Binder changes at the interface with a ToxN/AbiQ toxin

The target was a ToxN/AbiQ family toxin from a type III toxin-antitoxin system of Eggerthellaceae.

Target sequence: MSGSSSRAAHLFYKGEIMGALNFYTVDQAYIDELQAIEPKVPNVQYEKHNKFVCGVLFRIHGLDYFAPVSSFTKSQKTSFVIKNVNNKPVGSLRFSFMFPIPPDLRAVKSFDEEDYQRKRLLLEEYQYCNRKARQIVSKAQHVYDMATSGKDPHLAAVCCDFKRLEAHLRERQANS

Starting minibinder sequence: SLEDLTIDELIAVAHRVPTPAGKRLFQQLQAAAFSDGVTADEESELIKKYAPILRKVLEEARAQ

Computed backbone of the complex, before any changes:
């Protein structure tokens, strides 16, 4: 509590709360736990580069949602394209595979272990996401609504089963 | 046509195939979809690579 990290995550960045998106690493045991219920939850451990997520996108029923960051740039109904400082597509947020993460199971991603080129790319993506934060959050919320309402069965079939993940987290909380 | 789908749509189709080949393909597609360093050109090449494989997996699953 004392010190550096969190006068609650939002107090560390007072003034950024309304538009503050960050990149996070996620506890691997939690990912394994979710994949047992919903295999579409992406793996975060890879040989070359571990993956990270972007959030908080929105909160529903006390749960904070995050989307994986991908290097794919094709525009889709269920993604948001990330551009660099030269306005060129360099990645995307994949809302198809967004999932809730409790605060104690995520940490702000450090770029210190990355080489210069990757640090620069990640910083540019971070800055772009925060410039577009309202649009990103709005689209993430829309994808969630369409996937959970029954209005778009094709989109629902592409997405993670958000309601199943949420039920699991309620049970997880009750057993802790 | 499977070649007209996005990677996310191909993943969803593979996920529904209950065979061991379907499960393996799903894992391969999911890993590819979240790989760092894959460019936009490589996304199109992944669709070209995996769509025919998925077609064979679907045909094999139907024959059972």
């Amino acid at each position: 509590m004392s010190g550096s990290s969190s006068r609650a995550a939002h107090l560390f960045y007072k003034g950024e709360i309304m538009g503050a998106l960050n990149f996070y690493t996620v506890d691997q045991a939690y990912i394994d736990e979710l994949q047992a219920i919903e295999p579409k939850v992406p793996n975060v451990q890879y040989e070359k580069h571990n993956k990270f997520v972007c959030g908080v996108l929105f909160r529903i029923h006390g749960l904070d949602y995050f989307a994986p960051v991908s290097s794919f740039t094709k525009s889709q109904k269920t993604s948001f394209v990330i551009k660099n400082v030269n306005n060129k597509p360099v990645g995307s947020l994949r809302f198809s595979f967004m999932f809730p993460i409790p605060p104690d199971l995520r940490a702000v991603k450090s770029f210190d272990e990355e080489d210069y080129q990757r640090k620069r790319l990640l910083l540019e993506e971070y800055q772009y996401c925060n410039r577009k934060a309202r649009q990103i959050v709005s689209k993430a919320q829309h994808v969630y609504d369409m996937a959970t309402s029954g209005k778009d069965p094709h989109l629902a079939a592409v997405c993670c089963d958000f309601k199943r993940l949420e039920a699991h987290l309620r049970e997880r909380q009750a057993n802790s | 046509s499977l070649e007209d789908l996005t990677i996310d749509e191909l993943i969803a189709v593979a996920h529904r195939v209950p065979t061991p080949a379907g499960k393996r393909l799903f894992q391969q597609l999911q890993a590819a979809a979240f790989s760092d360093g894959v460019t936009a050109d490589e996304e199109s090449e992944l669709i070209k690579k995996y769509a025919p494989i998925l077609r064979k997996v679907l045909e094999e699953a139907r024959a059972q």

Every structure and effect described here came from computational prediction, not measurement.

1. The starting binder served as the first reference. The first mutant changed D to S at position 8, R to A at 16 and F to S at 34. D8 had made a salt bridge to target R94, R16 had grazed target A157, and F34 had nestled among target P42, Y46, P68, R94 and F97. Predicted affinity was far lower. No reliable pose emerged, so the loss could not be traced to one change.

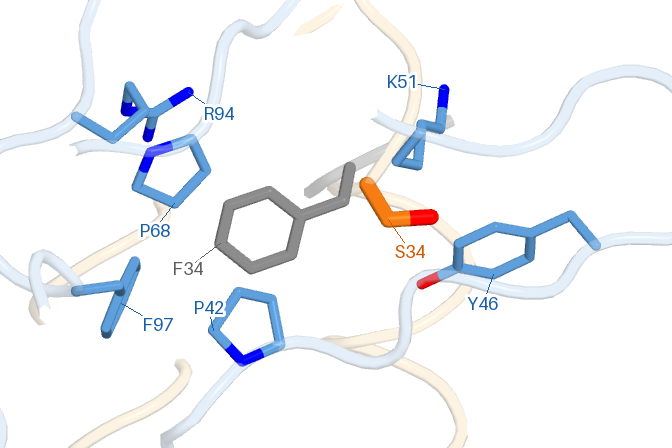
F (gray) to S (orange) at position 34, overlaid on the reference pose, with target P42, Y46 and F97 in blue. Each close-up shows one of several predicted models, with close polar atoms joined by dashes; the text counts only contacts that most of the models share.

2. G to Y at position 37 replaced a loop residue that had only brushed target S71. Computed binding went down. The tyrosine merely grazed target H49, while binder Q30 lost contacts with target K40 and V41. The loop probably benefited from glycine's flexibility.

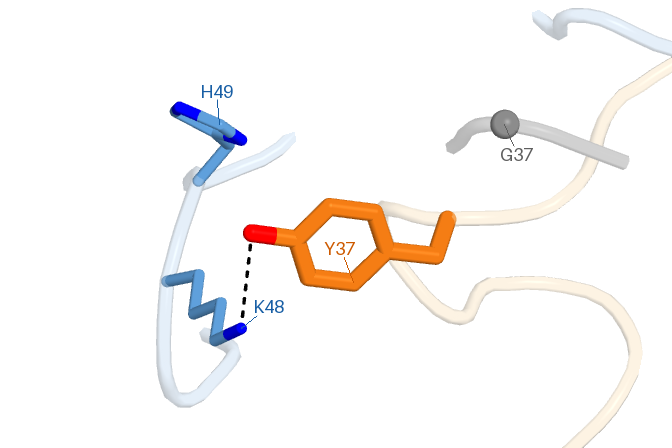
G to Y at position 37, with target K48 and H49.

3. This mutant combined H to Y at position 15 with F to D at 34. H15 had rested on target P39 and K40, and F34 on the patch around target Y46. The pair was predicted to boost binding greatly and became the reference. Y15 kept the same partners, D34 hydrogen-bonded to target N43, and binder residues 4 to 6 gained contacts with target K74. A small polar residue at 34 may have let the binder settle better, though neither change was tested alone.

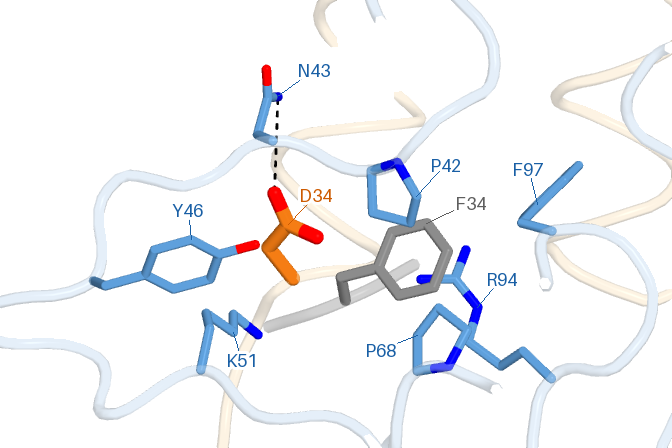
F to D at position 34, with target N43, Y46 and K51.

4. D to E at position 8 came with S to T at 44. D8 had paired with target R94 and lain against F97, whereas S44 had no lasting partner. Computed binding fell sharply, leaving no dependable pose. Position 8, being in the interface, was the likelier cause.

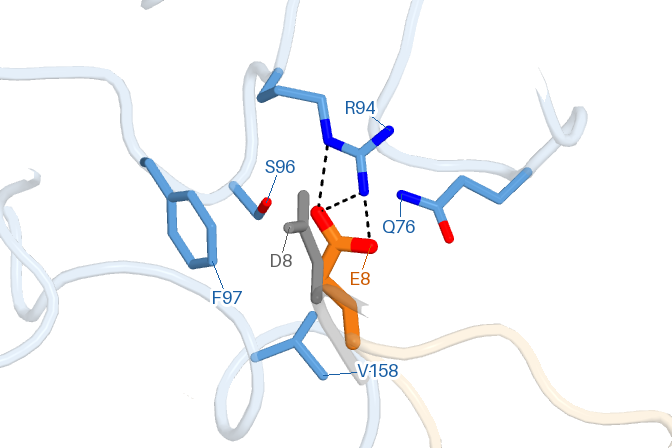
D to E at position 8, with target R94, S96 and F97.

5. D to E at position 8, the partner of target R94, was next joined by V to I at 38, where valine had touched target S71 and F72. The mutant was predicted to destabilize the complex severely. Its placement was uncertain, but the change shared with mutant 4 cast suspicion on glutamate.

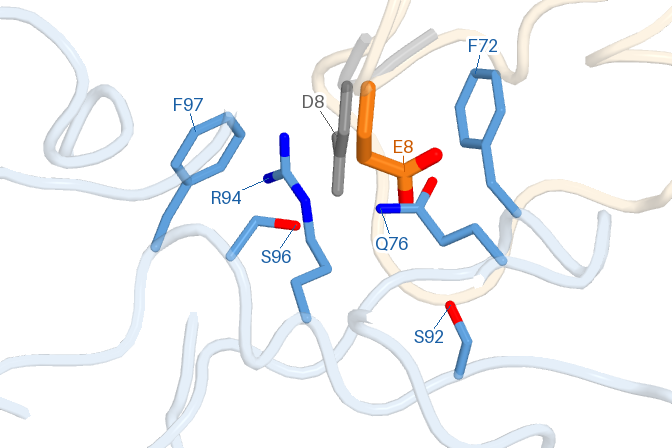
D to E at position 8, overlaid on the reference pose, with target R94 and F97.

6. D to E at position 8 and V to I at 38 were combined with Y to H at 15, whose tyrosine had covered target P39 and K40. Predicted affinity was again much lower, with no trustworthy pose. Restoring histidine did not rescue the other two changes.

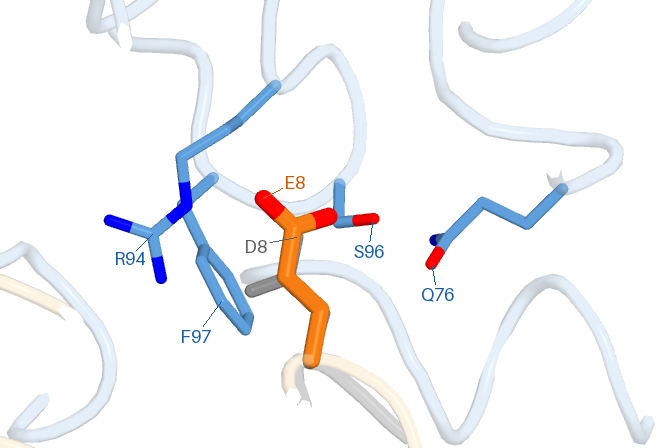
D to E at position 8, overlaid on the reference pose, with target Q76 and R94.

7. Q to M at position 30 accompanied I to L at 47. Q30 had hydrogen-bonded to the backbone of target P39, and I47 had skimmed target K74. These changes were predicted to diminish binding. L47 behaved like isoleucine, while M30 leaned on target K40 and binder D36 lost its salt bridge to target K51. The target backbone near position 30 probably preferred a hydrogen-bond donor.

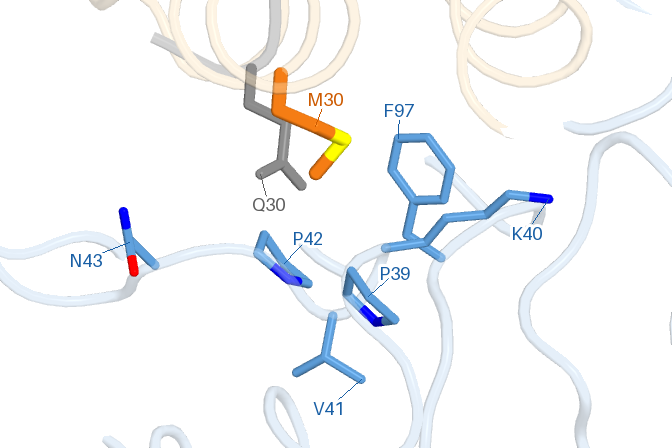
Q to M at position 30, with target P39, K40 and V41.

8. V to I at position 38, beside target S71 and F72, was now made alone. Computed binding went up, and this mutant became the reference. Isoleucine packed against both target residues, its extra carbon presumably filling spare room. Mutant 5 differed from this design only by E8, which tied that earlier loss to the longer acid.

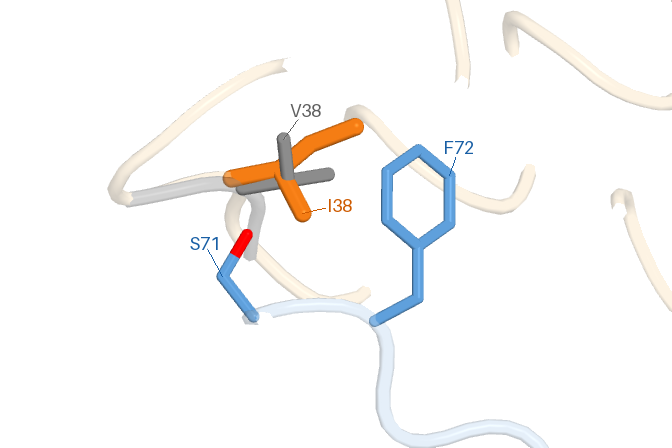
V to I at position 38, with target S71 and F72.

9. The changes were L to F at position 5, D to E at 8 and Y to Q at 15. L5 had bonded through its backbone to target K74, D8 had engaged target R94, and Y15 had touched target P39 and K40. Predicted affinity was far lower. E8 retained the salt bridge and Q15 hydrogen-bonded to target E38 and K40, but binder residues 3 to 6 lost contacts with target K74. Keeping the charge pair was evidently insufficient.

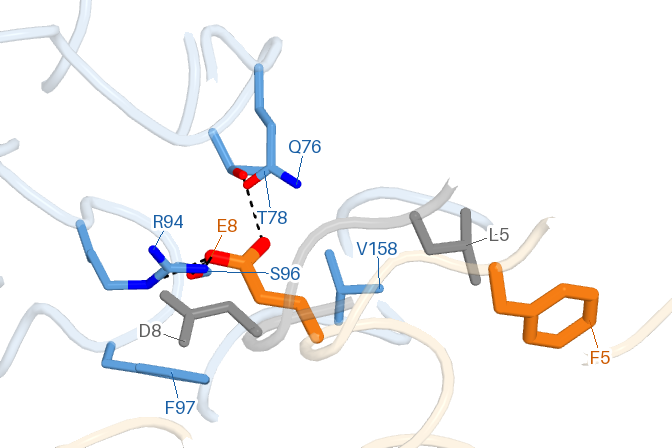
D to E at position 8 and L to F at 5, with target T78, R94 and S96.

10. D to E at position 8, facing target R94, was paired with D to F at 34, where aspartate now hydrogen-bonded to target Y46. The combination was predicted to destabilize the complex strongly. No clear pose formed, and E8 alone could have accounted for that.

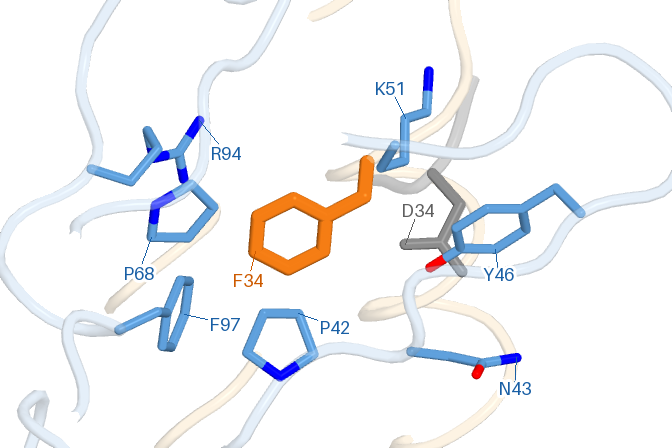
D to F at position 34, with target P42, Y46 and K51.

11. This mutant carried D to E at position 8, I to F at 11 and G to E at 37. D8 and I11 had both touched target F97, and the G37 backbone had bonded to target S71. Computed binding dropped steeply, without a reliable pose. Positions 8 and 37 had already proved sensitive, so the effect of F11 stayed unknown.

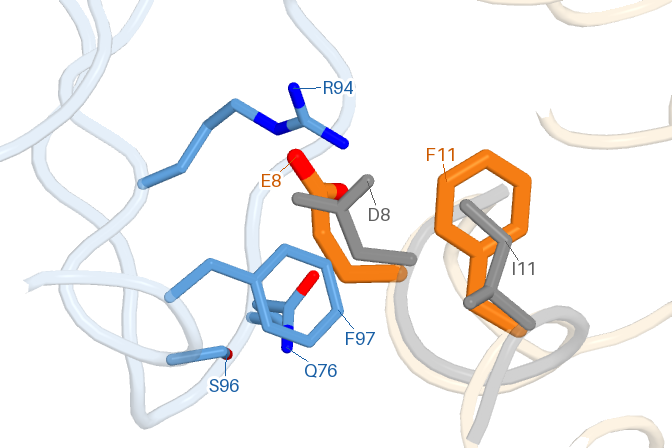
D to E at position 8 and I to F at 11, overlaid on the reference pose, with target R94 and F97.

12. I to Y at position 7, D to V at 34 and I to W at 47 replaced residues that had met target F72, Y46 and, faintly, K74, respectively. Together they were predicted to diminish binding greatly. The binder could not be placed with confidence; crowding by the rings and loss of the D34 hydrogen bond were both plausible causes.

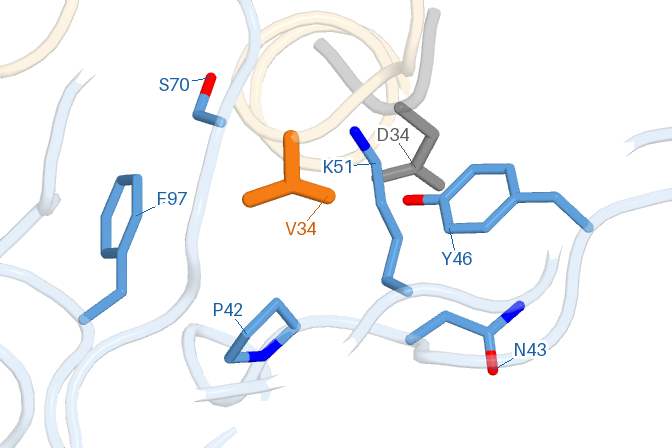
D to V at position 34, with target N43, Y46 and K51.

13. Next came I to M at position 7, F to H at 26 and A to F at 33. I7 had lain against target F72, F26 against target P39 and K40, and A33 had just reached target F72 and R94. Predicted affinity was much lower. The binder adopted a different pose, with M7 and H26 lacking steady contacts and the F33 backbone bonding to target R94. Lost packing or excess bulk at 33 might have displaced it.

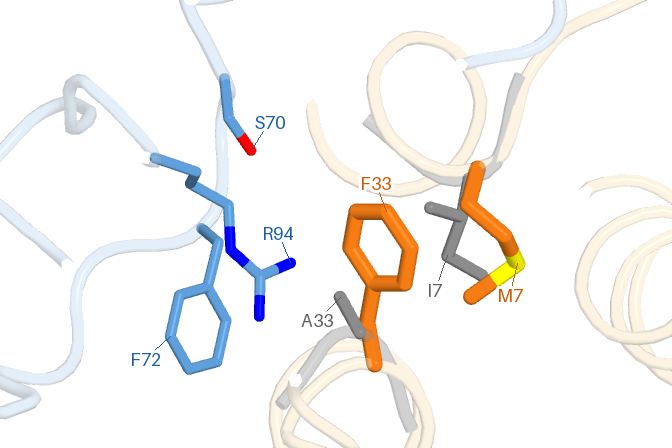
A to F at position 33 and I to M at 7, with the reference binder overlaid on the new pose beside target S70, F72 and R94.

14. D to N at position 8, R to N at 16 and I to S at 38 altered the respective partners of target R94, A157 and F72. Computed binding went far down, and the pose was unresolved. Losing the charge at 8 and the hydrophobic bulk at 38 were likely contributors.

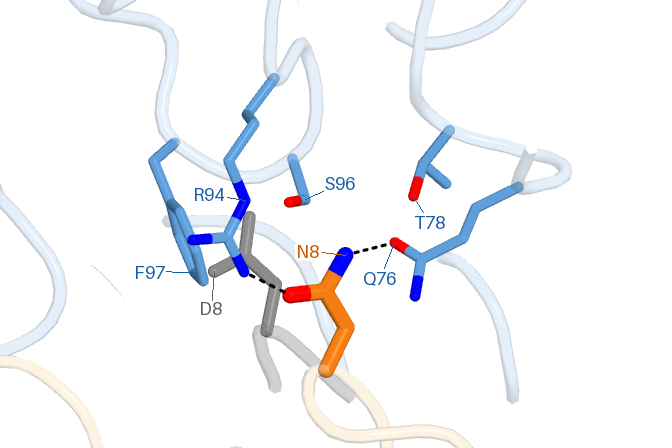
D to N at position 8, with target R94, S96 and F97.

15. A to E at position 32 was combined with D to N at 36. A32 had grazed target F72, and D36 had formed a salt bridge with target K51. The mutant was predicted to destabilize the complex substantially. E32 found no steady partner, and N36 held target K51 only through a backbone hydrogen bond, suggesting that the charge pair mattered.

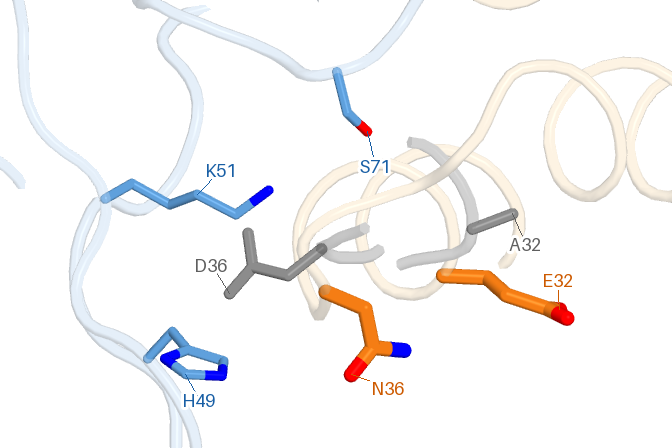
D to N at position 36 and A to E at 32, with target H49, K51 and S71.

16. This mutant changed S to G at position 1, D to F at 34 and S to A at 35. S1 had no regular contact, D34 had bonded to target Y46, and the S35 backbone to target S71. Predicted affinity was far lower. F34 packed broadly around target Y46, but the pose shifted and binder residues 3 to 5 lost their bonds to target K74. The ring may have gained local contacts at the expense of overall fit.

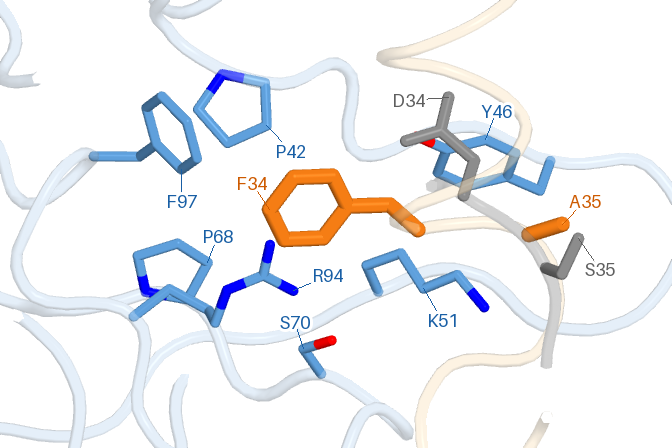
D to F at position 34 and S to A at 35, with target Y46, K51 and F97.

17. Q to K at position 30 and A to L at 33 joined S to A at 35. Q30 had bonded to target P39, A33 had brushed target F72 and R94, and S35 had engaged target S71. The trio was predicted to stabilize the complex and became the reference. K30 bonded to the backbones of target P39 and V41, L33 packed among target F72, R94 and F97, and A35 kept its backbone bond. Added hydrogen bonding and a better-filled hollow may both have helped.

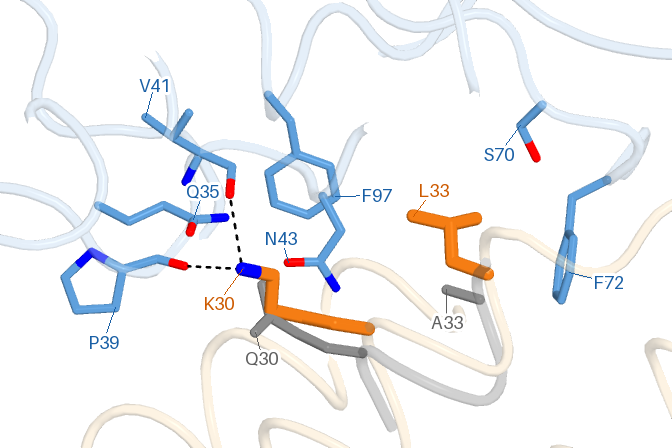
Q to K at position 30 and A to L at 33, with target P39, V41, F72 and F97.

18. F to R at position 26 replaced a ring that had rested on target P39 and K40. This single change was predicted to diminish binding sharply. Arginine made no lasting contact, probably because it matched the proline poorly and brought positive charge near the lysine.

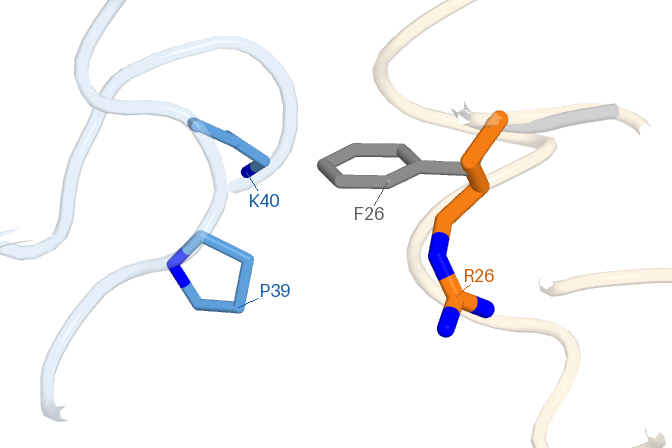
F to R at position 26, with target P39 and K40.

19. The changes were Y to M at position 15, K to F at 30 and L to V at 46. Y15 had covered target P39 and K40, K30 had bonded to the nearby target backbone, and L46 had skimmed target F72. Computed binding fell steeply. No credible pose remained to explain it, although losing the donor at 30 echoed mutant 7.

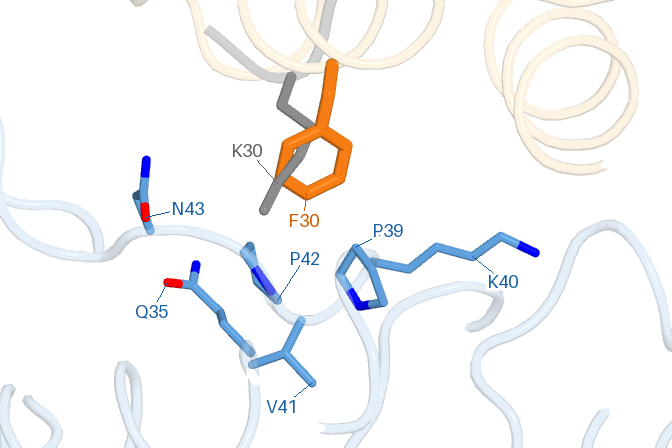
K to F at position 30, with target P39, K40 and V41.

The best design was mutant 17, whose predicted affinity was far higher than that of the start. It carried forward Y15, K30, L33, D34, A35 and I38.

Final sequence: SLEDLTIDELIAVAYRVPTPAGKRLFQQLKAALDADGITADEESELIKKYAPILRKVLEEARAQ

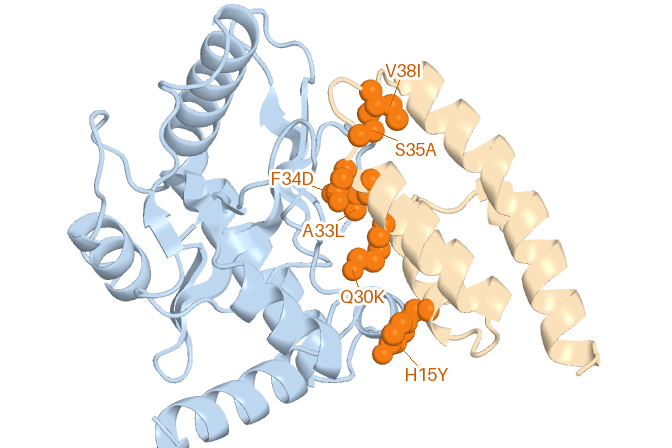
The final complex, with the target pale blue, the binder pale orange and the side chains that differed from the start as orange spheres.

The predictions favored a binder with aspartate at position 8 against target R94, and probably aspartates at 34 and 36 beside target Y46 and K51. They favored aromatic rings at 15 and 26 over target P39 and K40, with a hydrogen-bond donor such as lysine at 30 for the adjacent target backbone. Branched aliphatic residues at 7, 11, 33 and 38 suited the surface around target F72 and F97, although only isoleucine at 38 was tested alone. The clearest things to avoid were glutamate at 8, arginine at 26 and tyrosine in place of glycine at 37. Hydrophobic residues at 30 or 34 were also disfavored, on the weaker evidence of combined changes.